# Mutating a minibinder against a Trifolieae DRBM domain-containing protein

The target is a DRBM domain-containing protein from Trifolieae.

Target sequence: MYKAQLQELCQRQMWNLPKYSTQQNGGLPHNPSFKASVVVNGVTFITSDAFKTTKEAQNQAALVAFTNLSSSPPSGTLSLHVFALFP

Starting binder sequence: SRAALLRQYESMQRRLLRKLAAMEAGLPPEEEEEEEEEERGMDEEDVRIVLRNTARFIRRLRALLAQ

Backbone model:
């Protein structure tokens, strides 16, 4: 769900496709743990929590990115408001 | 560049059309080699939404490049 919304935002802004990266954050084969990141317009958004599947991790990274980017007016030179997440 | 952007989204469109056809045929989803991370785990509804938006965007990019 959030992956599709984030991708639509990138299209509206004329940005490259969002680029996801998922890594196993430890765990055993029966209890794996994953974190994800997504890069959008040069800004990296990372999940703070670990998830049991790569799908959950990526959806959460997309949610973080979309929420932060949607609350910001990234209209280029219109206004210099930095609402992108910089932890 | 807009041309590079167009190529990127056209490539995604081709991959998602293939994915949708497989879903409609009941075939197992591909997991790794031919699927990009950004497309992984999308259900049929998400794929349809993205394809619709992407077709519109590709037409926009092609029009801009033709100017």
């Amino acid at each position: 769900m959030y992956k599709a919304q984030l991708q639509e935002l990138c299209q509206r802004q004329m940005w490259n496709l969002p680029k996801y990266s998922t890594q196993q954050n430890g765990g055993l084969p029966h209890n794996p743990s994953f974190k994800a990141s997504v890069v959008v317009n040069g800004v990296t958004f990372i999940t703070s929590d670990a998830f049991k599947t790569t799908k959950e991790a990526q959806n959460q990274a997309a949610l973080v990115a979309f929420t932060n980017l949607s609350s910001s007016p990234p209209s280029g030179t219109l206004s210099l408001h930095v609402f992108a997440l910089f932890p | 560049s807009r041309a590079a952007l167009l190529r990127q989204y056209e490539s995604m469109q081709r991959r998602l059309l293939r994915k949708l056809a497989a879903m409609e045929a009941g075939l197992p989803p591909e997991e790794e080699e031919e699927e990009e991370e950004e497309e992984r785990g999308m259900d049929e509804e998400d794929v349809r939404i993205v394809l619709r938006n992407t077709a519109r965007f590709i037409r926009r990019l092609r029009a801009l490049l033709a100017q």

All structures and mutation effects described here come from computational prediction, not measurement.

## Design 1: p.Gln8Phe + p.Glu37Pro + p.Phe57Trp

These mutations bring a large predicted loss against the starting binder, which remains the current lead. Originally, binder Gln8 hydrogen-bonds to the target's Leu17 backbone, and binder Phe57 rests against target Gln11 and Met14. In the binder's loop, Glu37 bonds to target Lys3 and Gln58. The variant cannot be placed reliably, so the cause is unresolved.

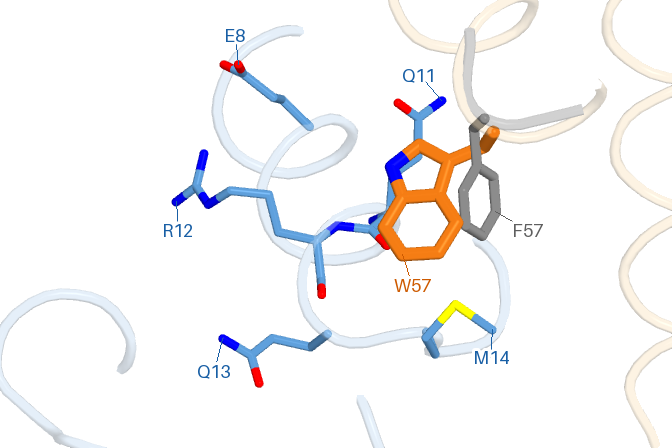
p.Phe57Trp overlaid on the earlier pose near target Gln11 and Met14, with the old side chain gray, the new one orange and target residues blue. Dashes in these pictures mark polar contacts in a single prediction; the text counts only contacts that most of the models share.

## Design 2: p.Gln8Ser + p.Phe57Tyr

Predicted binding is sharply reduced, and the binder's position becomes uncertain. Serine may be too short to reach the backbone of target Leu17, while tyrosine adds a hydroxyl to a ring that lay against target Met14. Either could be responsible.

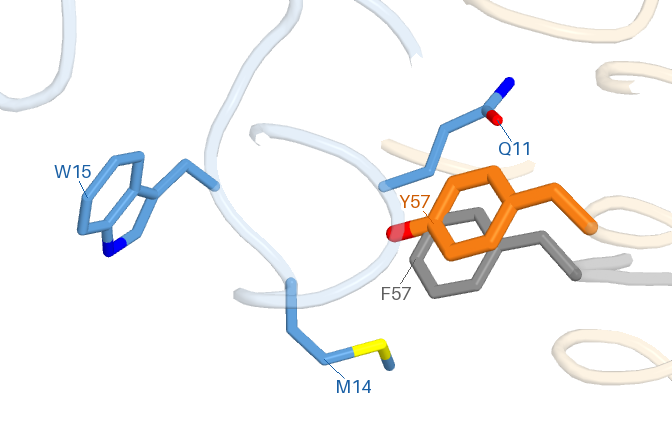
p.Phe57Tyr beside target Gln11, Met14 and Trp15.

## Design 3: p.Leu5Phe + p.Glu39Trp

This pair is predicted to be severely damaging. In the current lead, Leu5 of the first helix nestles against target Met14 and Asn16, while loop residue Glu39 only grazes target Lys3. Bulky rings may fit poorly, but no dependable complex emerges to confirm this.

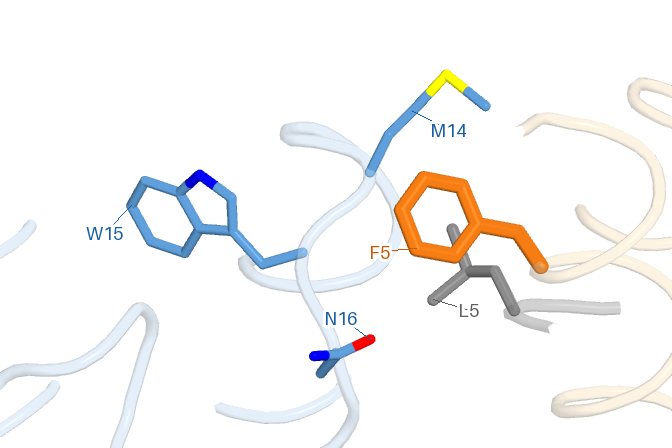
p.Leu5Phe with target Met14, Trp15 and Asn16.

## Design 4: p.Arg2Trp + p.Leu61Lys

A large predicted loss follows, with no settled binding geometry. Binder Leu61, on the second helix, originally leans on target Met14, which binder Arg2 merely brushes. A charged lysine plausibly makes a poor partner for that nonpolar side chain, although the tryptophan may contribute.

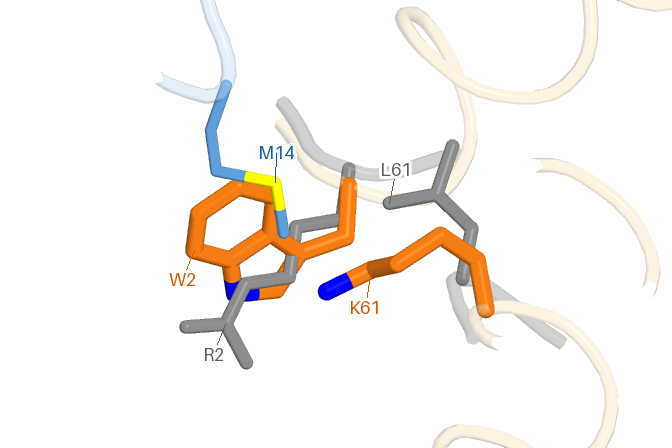
p.Arg2Trp + p.Leu61Lys around target Met14.

## Design 5: p.Met12Trp + p.Phe57Leu

Together these greatly reduce predicted binding. Tryptophan enlarges a binder residue lying against target Gln7 and Leu17, while leucine removes the ring covering target Gln11 and Met14. The modelled complex is too uncertain to explain the result.

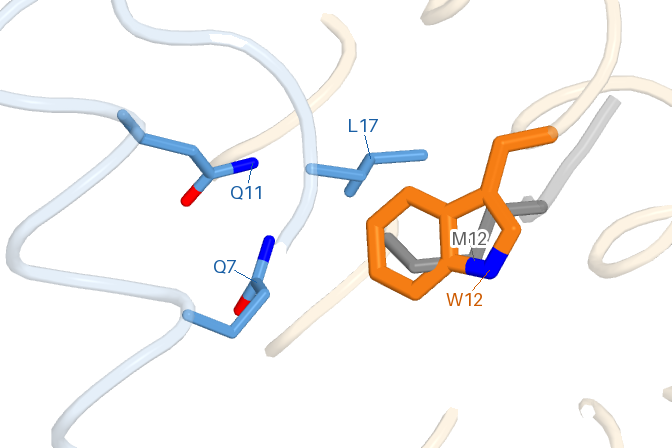
p.Met12Trp among target Gln7, Gln11 and Leu17.

## Design 6: p.Gln8Leu

This mutation alone is predicted to be highly damaging, leaving no trustworthy placement. Leucine is about glutamine's size, but its side chain cannot hydrogen-bond to the backbone of target Leu17. That suggests binder position 8 needs a polar group.

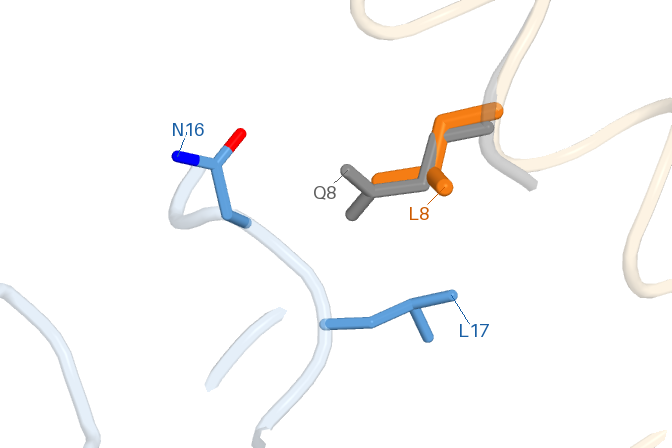
p.Gln8Leu overlaid on the earlier pose beside target Asn16 and Leu17.

## Design 7: p.Leu5Phe + p.Leu64Tyr

Predicted binding falls steeply, and the docking is again unclear. Binder Leu64 originally only skims target Met14, whereas binder Leu5 sits against it. Both designs containing Phe5 fare badly, which casts suspicion on that ring without isolating it.

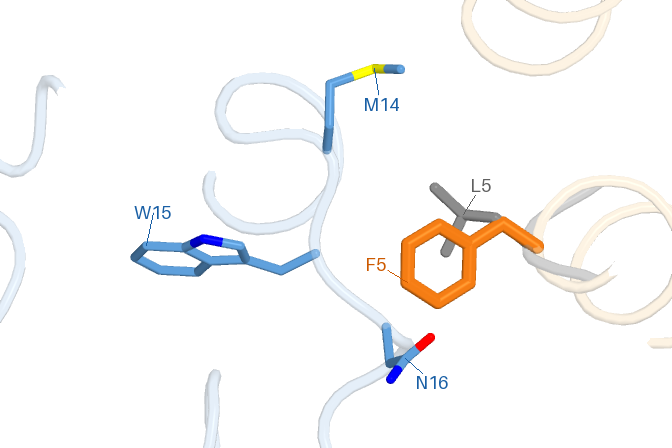
p.Leu5Phe overlaid on the earlier pose near target Met14, Trp15 and Asn16.

## Design 8: p.Glu38Leu + p.Asp46Glu

The pair yields a predicted gain and becomes the current lead. In the binder's loop, Leu38 gives up a salt bridge to target Lys19 but retains the backbone hydrogen bond to target Lys3 and contact with target Tyr20.

On the binder's second helix, Asp46 bonded to the backbone of target Met1. The longer Glu46 lies against target Met1 and Ala4 and bonds to the target backbone at Lys3 and Ala4. Extra reach and a more nonpolar loop residue may both help.

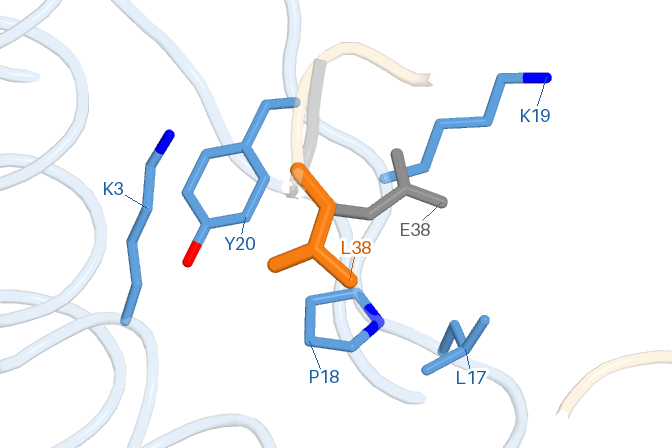
p.Glu38Leu with target Lys3, Lys19 and Tyr20.

## Design 9: p.Glu37His + p.Leu38Tyr + p.Glu45Val

Predicted binding is reduced. Binder His37 loses glutamate's hold on target Lys3, Tyr20 and Gln58, and binder Val45 lets go of target Met1. The tyrosine adds contacts with target Gln7 and Pro18, but these either fail to compensate or are themselves unfavorable.

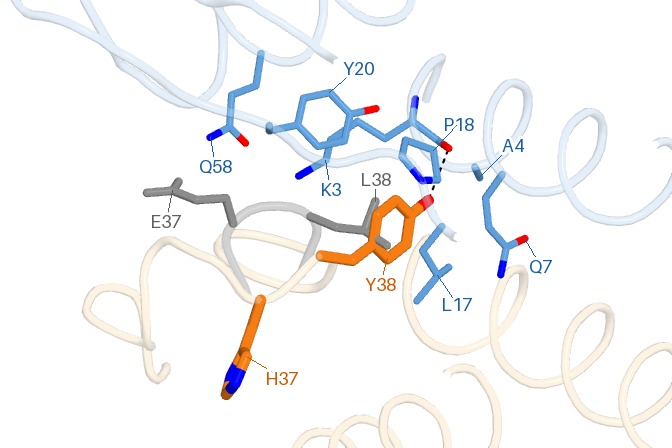
p.Glu37His + p.Leu38Tyr near target Lys3, Gln7, Tyr20 and Gln58.

## Design 10: p.Met12His

This mutation is predicted to be advantageous and joins the current lead. Histidine preserves methionine's contact with target Leu17 and adds a hydrogen bond to target Gln7, so a compact polar ring seems suited to this mixed surface. Binder Thr54 also switches its hydrogen bond from target Gln11 to Gln7.

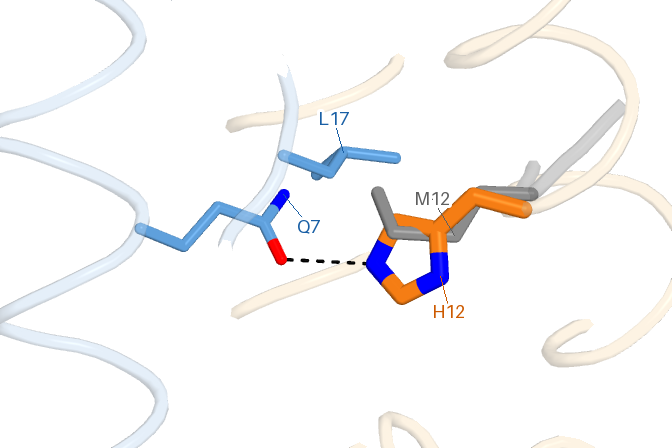
p.Met12His beside target Gln7 and Leu17.

## Design 11: p.Gln8Glu + p.Arg40Gln + p.Gly41Asn

Predicted binding is improved, and all three mutations are carried forward. Binder Glu8 keeps the bond to the target's Leu17 backbone, adding a hydrogen bond to target Asn16 and a salt bridge to target Lys19.

Where glycine hardly reached target Lys55, binder Asn41 rests against it and hydrogen-bonds to target Thr54 and Gln58. Binder Gln40 simply maintains a backbone bond to target Lys3. The new polar contacts are plausible contributors, though none is tested alone.

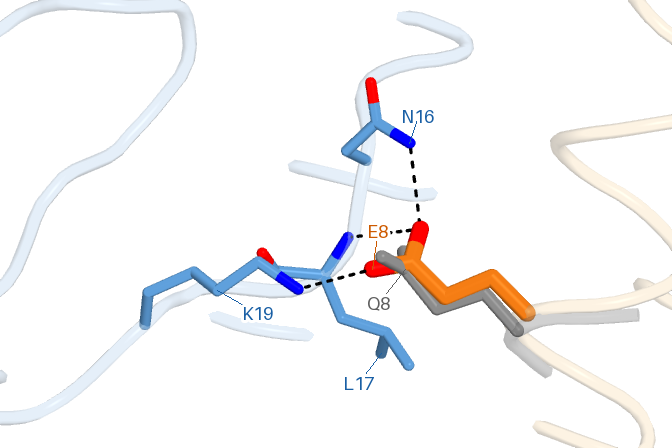
p.Gln8Glu with target Asn16, Leu17 and Lys19.

## Design 12: p.Glu46Met + p.Phe57Asn

The result is a large predicted loss, without a credible bound arrangement. Methionine lacks the carboxylate that bonds to the backbone of target Ala4, and asparagine offers target Met14 little nonpolar surface. Two supports may therefore disappear at once.

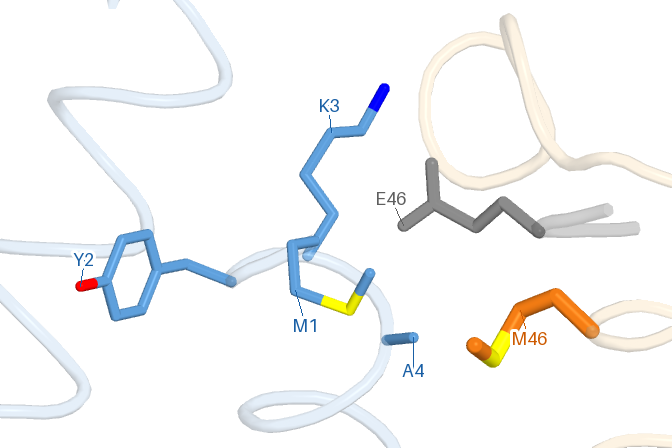
p.Glu46Met beside target Met1 through Ala4.

## Design 13: p.Leu38Asp + p.Glu46Asp

These two aspartates are predicted to be very damaging. Binder position 38 loses target Leu17, position 46 no longer reaches target Ala4, and binder Glu37 sheds its bonds to target Lys3 and Gln58. As in design 8, nonpolar character at 38, length at 46, or both appear to matter.

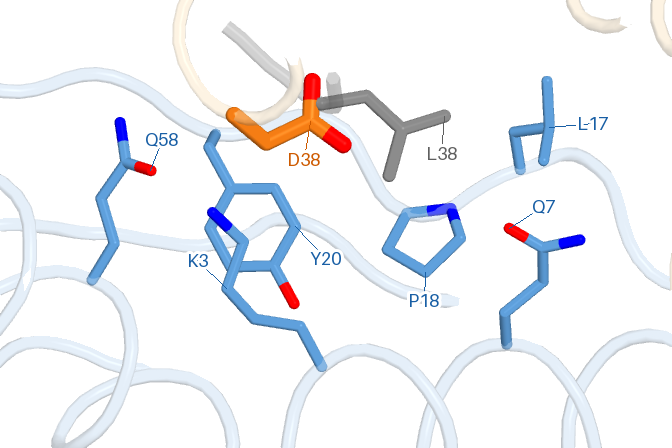
p.Leu38Asp near target Lys3, Leu17 and Tyr20.

## Design 14: p.Arg60Gly

Predicted binding is essentially unchanged, so the current lead keeps Arg60. This second-helix arginine has only glancing contact with target Gln11, Arg12 and Met14. Glycine makes no lasting contact, suggesting that the side chain contributes little.

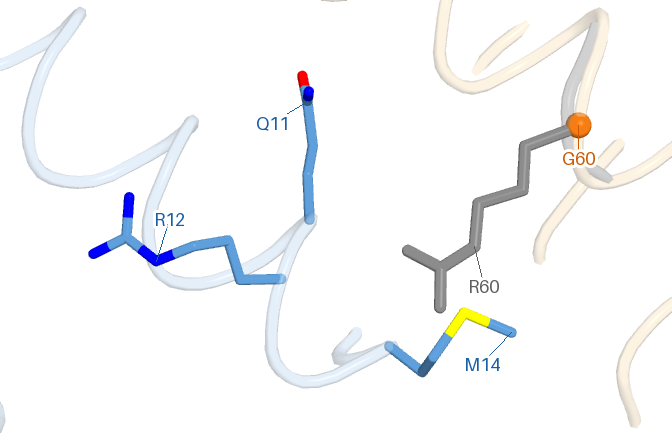
p.Arg60Gly with target Gln11, Arg12 and Met14.

## Design 15: p.Tyr9His + p.Leu38Met + p.Asn53Lys

This combination produces a large predicted loss. Binder His9 still touches target Gln11 and Leu17 but lacks tyrosine's hydrogen bond to the backbone of target Trp15. Binder Glu46 also disengages from target Ala4. These losses may outweigh binder Lys53's new salt bridge to target Glu8 and binder Met38's added contacts with target Gln7 and Pro18.

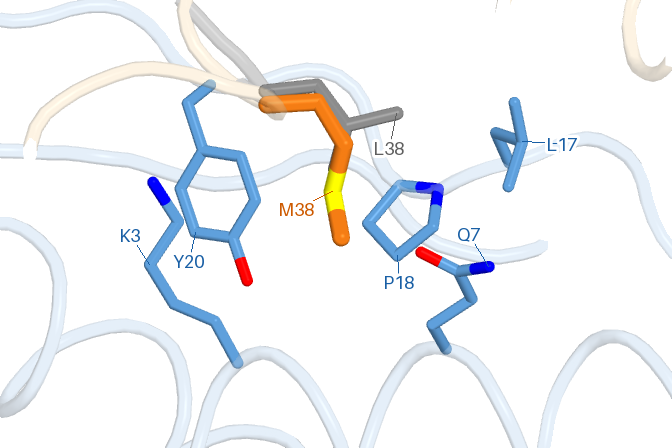
p.Leu38Met among target Lys3, Gln7, Pro18 and Tyr20.

## Design 16: p.Asn41Asp + p.Leu61Trp

Predicted binding is greatly reduced. Binder Asp41 bonds through its backbone to target Lys55 but loses the links to target Thr54 and Gln58, perhaps because aspartate lacks asparagine's side-chain hydrogen-bond donor. Binder Trp61 still meets target Met14, though its bulk could also carry a cost.

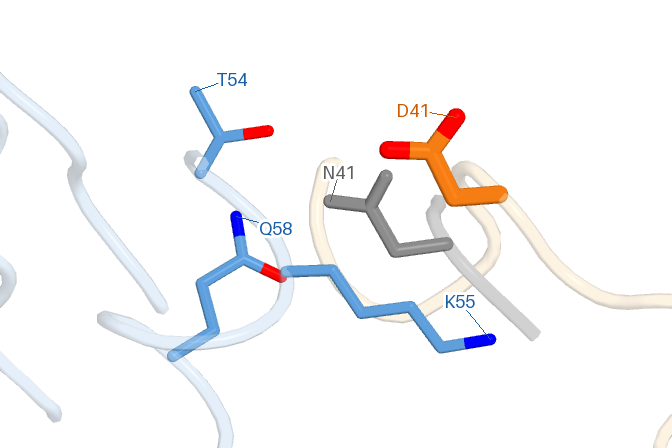
p.Asn41Asp beside target Thr54, Lys55 and Gln58.

## Design 17: p.Leu5Met + p.Leu38Met

The pair is predicted to be tolerated, and the current lead stays. Binder Met5 adds contact with target Trp15, while binder Met38 trades target Leu17 for Gln7 and Pro18. Binder Glu8 loses its hydrogen bonds to target Asn16 and Leu17, so these are apparently dispensable or compensated here. Met38 alone now seems an unlikely explanation for design 15.

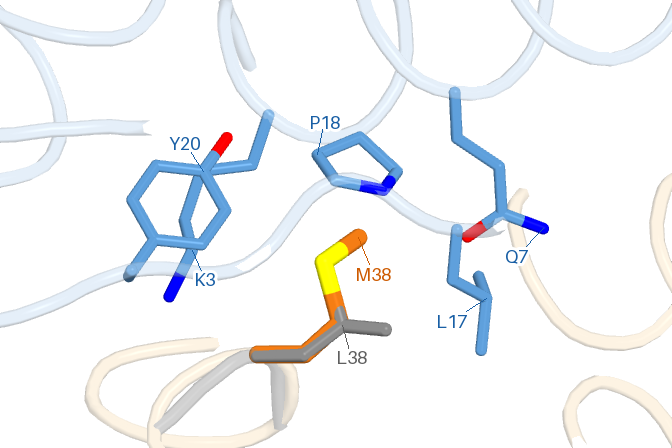
p.Leu38Met with target Gln7, Leu17, Pro18 and Tyr20.

## Design 18: p.Leu38Phe + p.Gln40Met

These mutations give a predicted loss. Binder Met40 retains the backbone bond to target Lys3, and binder Phe38 spreads onto target Lys3, Gln7 and Pro18. Meanwhile, binder Glu37 and Asn53 lose their backbone bonds to target Lys3 and Gln11, respectively.

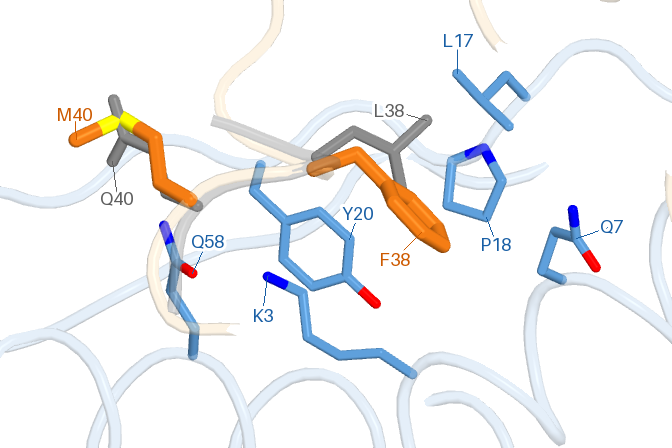
p.Leu38Phe + p.Gln40Met near target Lys3, Tyr20 and Gln58.

## Design 19: p.Leu38Phe

On its own, this mutation is also predicted to be damaging. The ring again touches more of the target than leucine does, and binder Asn53 again loses its bond to target Gln11. A rigid ring may shift the interface unfavorably, which would also fit the tyrosine in design 9.

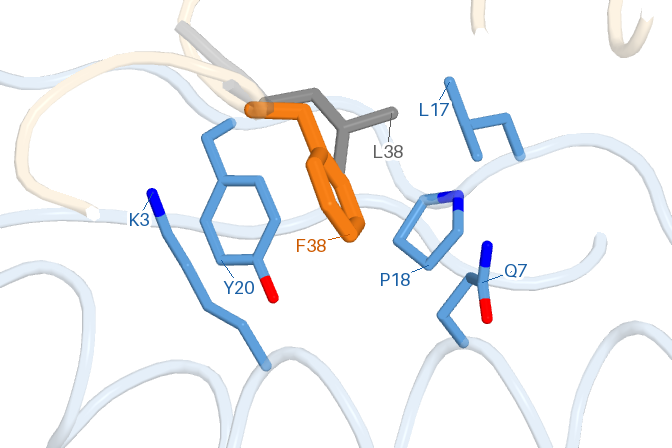
p.Leu38Phe among target Lys3, Gln7, Leu17, Pro18 and Tyr20.

## The final design

Design 11 is the best overall, with a large predicted gain over the start. It carries p.Gln8Glu + p.Met12His + p.Glu38Leu + p.Arg40Gln + p.Gly41Asn + p.Asp46Glu.

Final sequence: SRAALLREYESHQRRLLRKLAAMEAGLPPEEEEEEEELEQNMDEEEVRIVLRNTARFIRRLRALLAQ

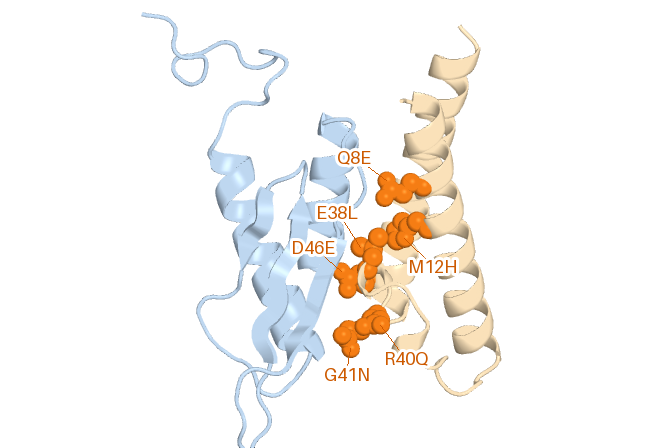
The final complex, with the target pale blue, the binder pale orange and mutated side chains as orange spheres.

## What this target wants from a binder

On the binder's first helix, the predictions favor side chains that both pack and hydrogen-bond: Glu8 facing target Asn16, Leu17 and Lys19, Tyr9 reaching the target's Trp15 backbone, and His12 pairing with target Gln7.

In the binder's loop, they favor Glu37 and Asn41 as polar partners for target Gln58, backbone bonds to target Lys3, and a nonaromatic, hydrophobic leucine or methionine at 38 against target Tyr20. On the second helix, Glu46 has the reach to bond to the target's Ala4 backbone. Binder Leu5, Phe57 and Leu61 supply nonpolar cover for target Met14, while binder Arg60 appears dispensable.

The clearest things to avoid in the binder are leucine at 8 and phenylalanine at 38, each tested alone. Evidence from combined mutations also argues against phenylalanine at 5, aspartate at 38, 41 or 46, and replacing Tyr9, Glu37, Phe57 or Leu61. Extra contacts alone do not ensure a predicted gain, especially when existing hydrogen bonds are lost.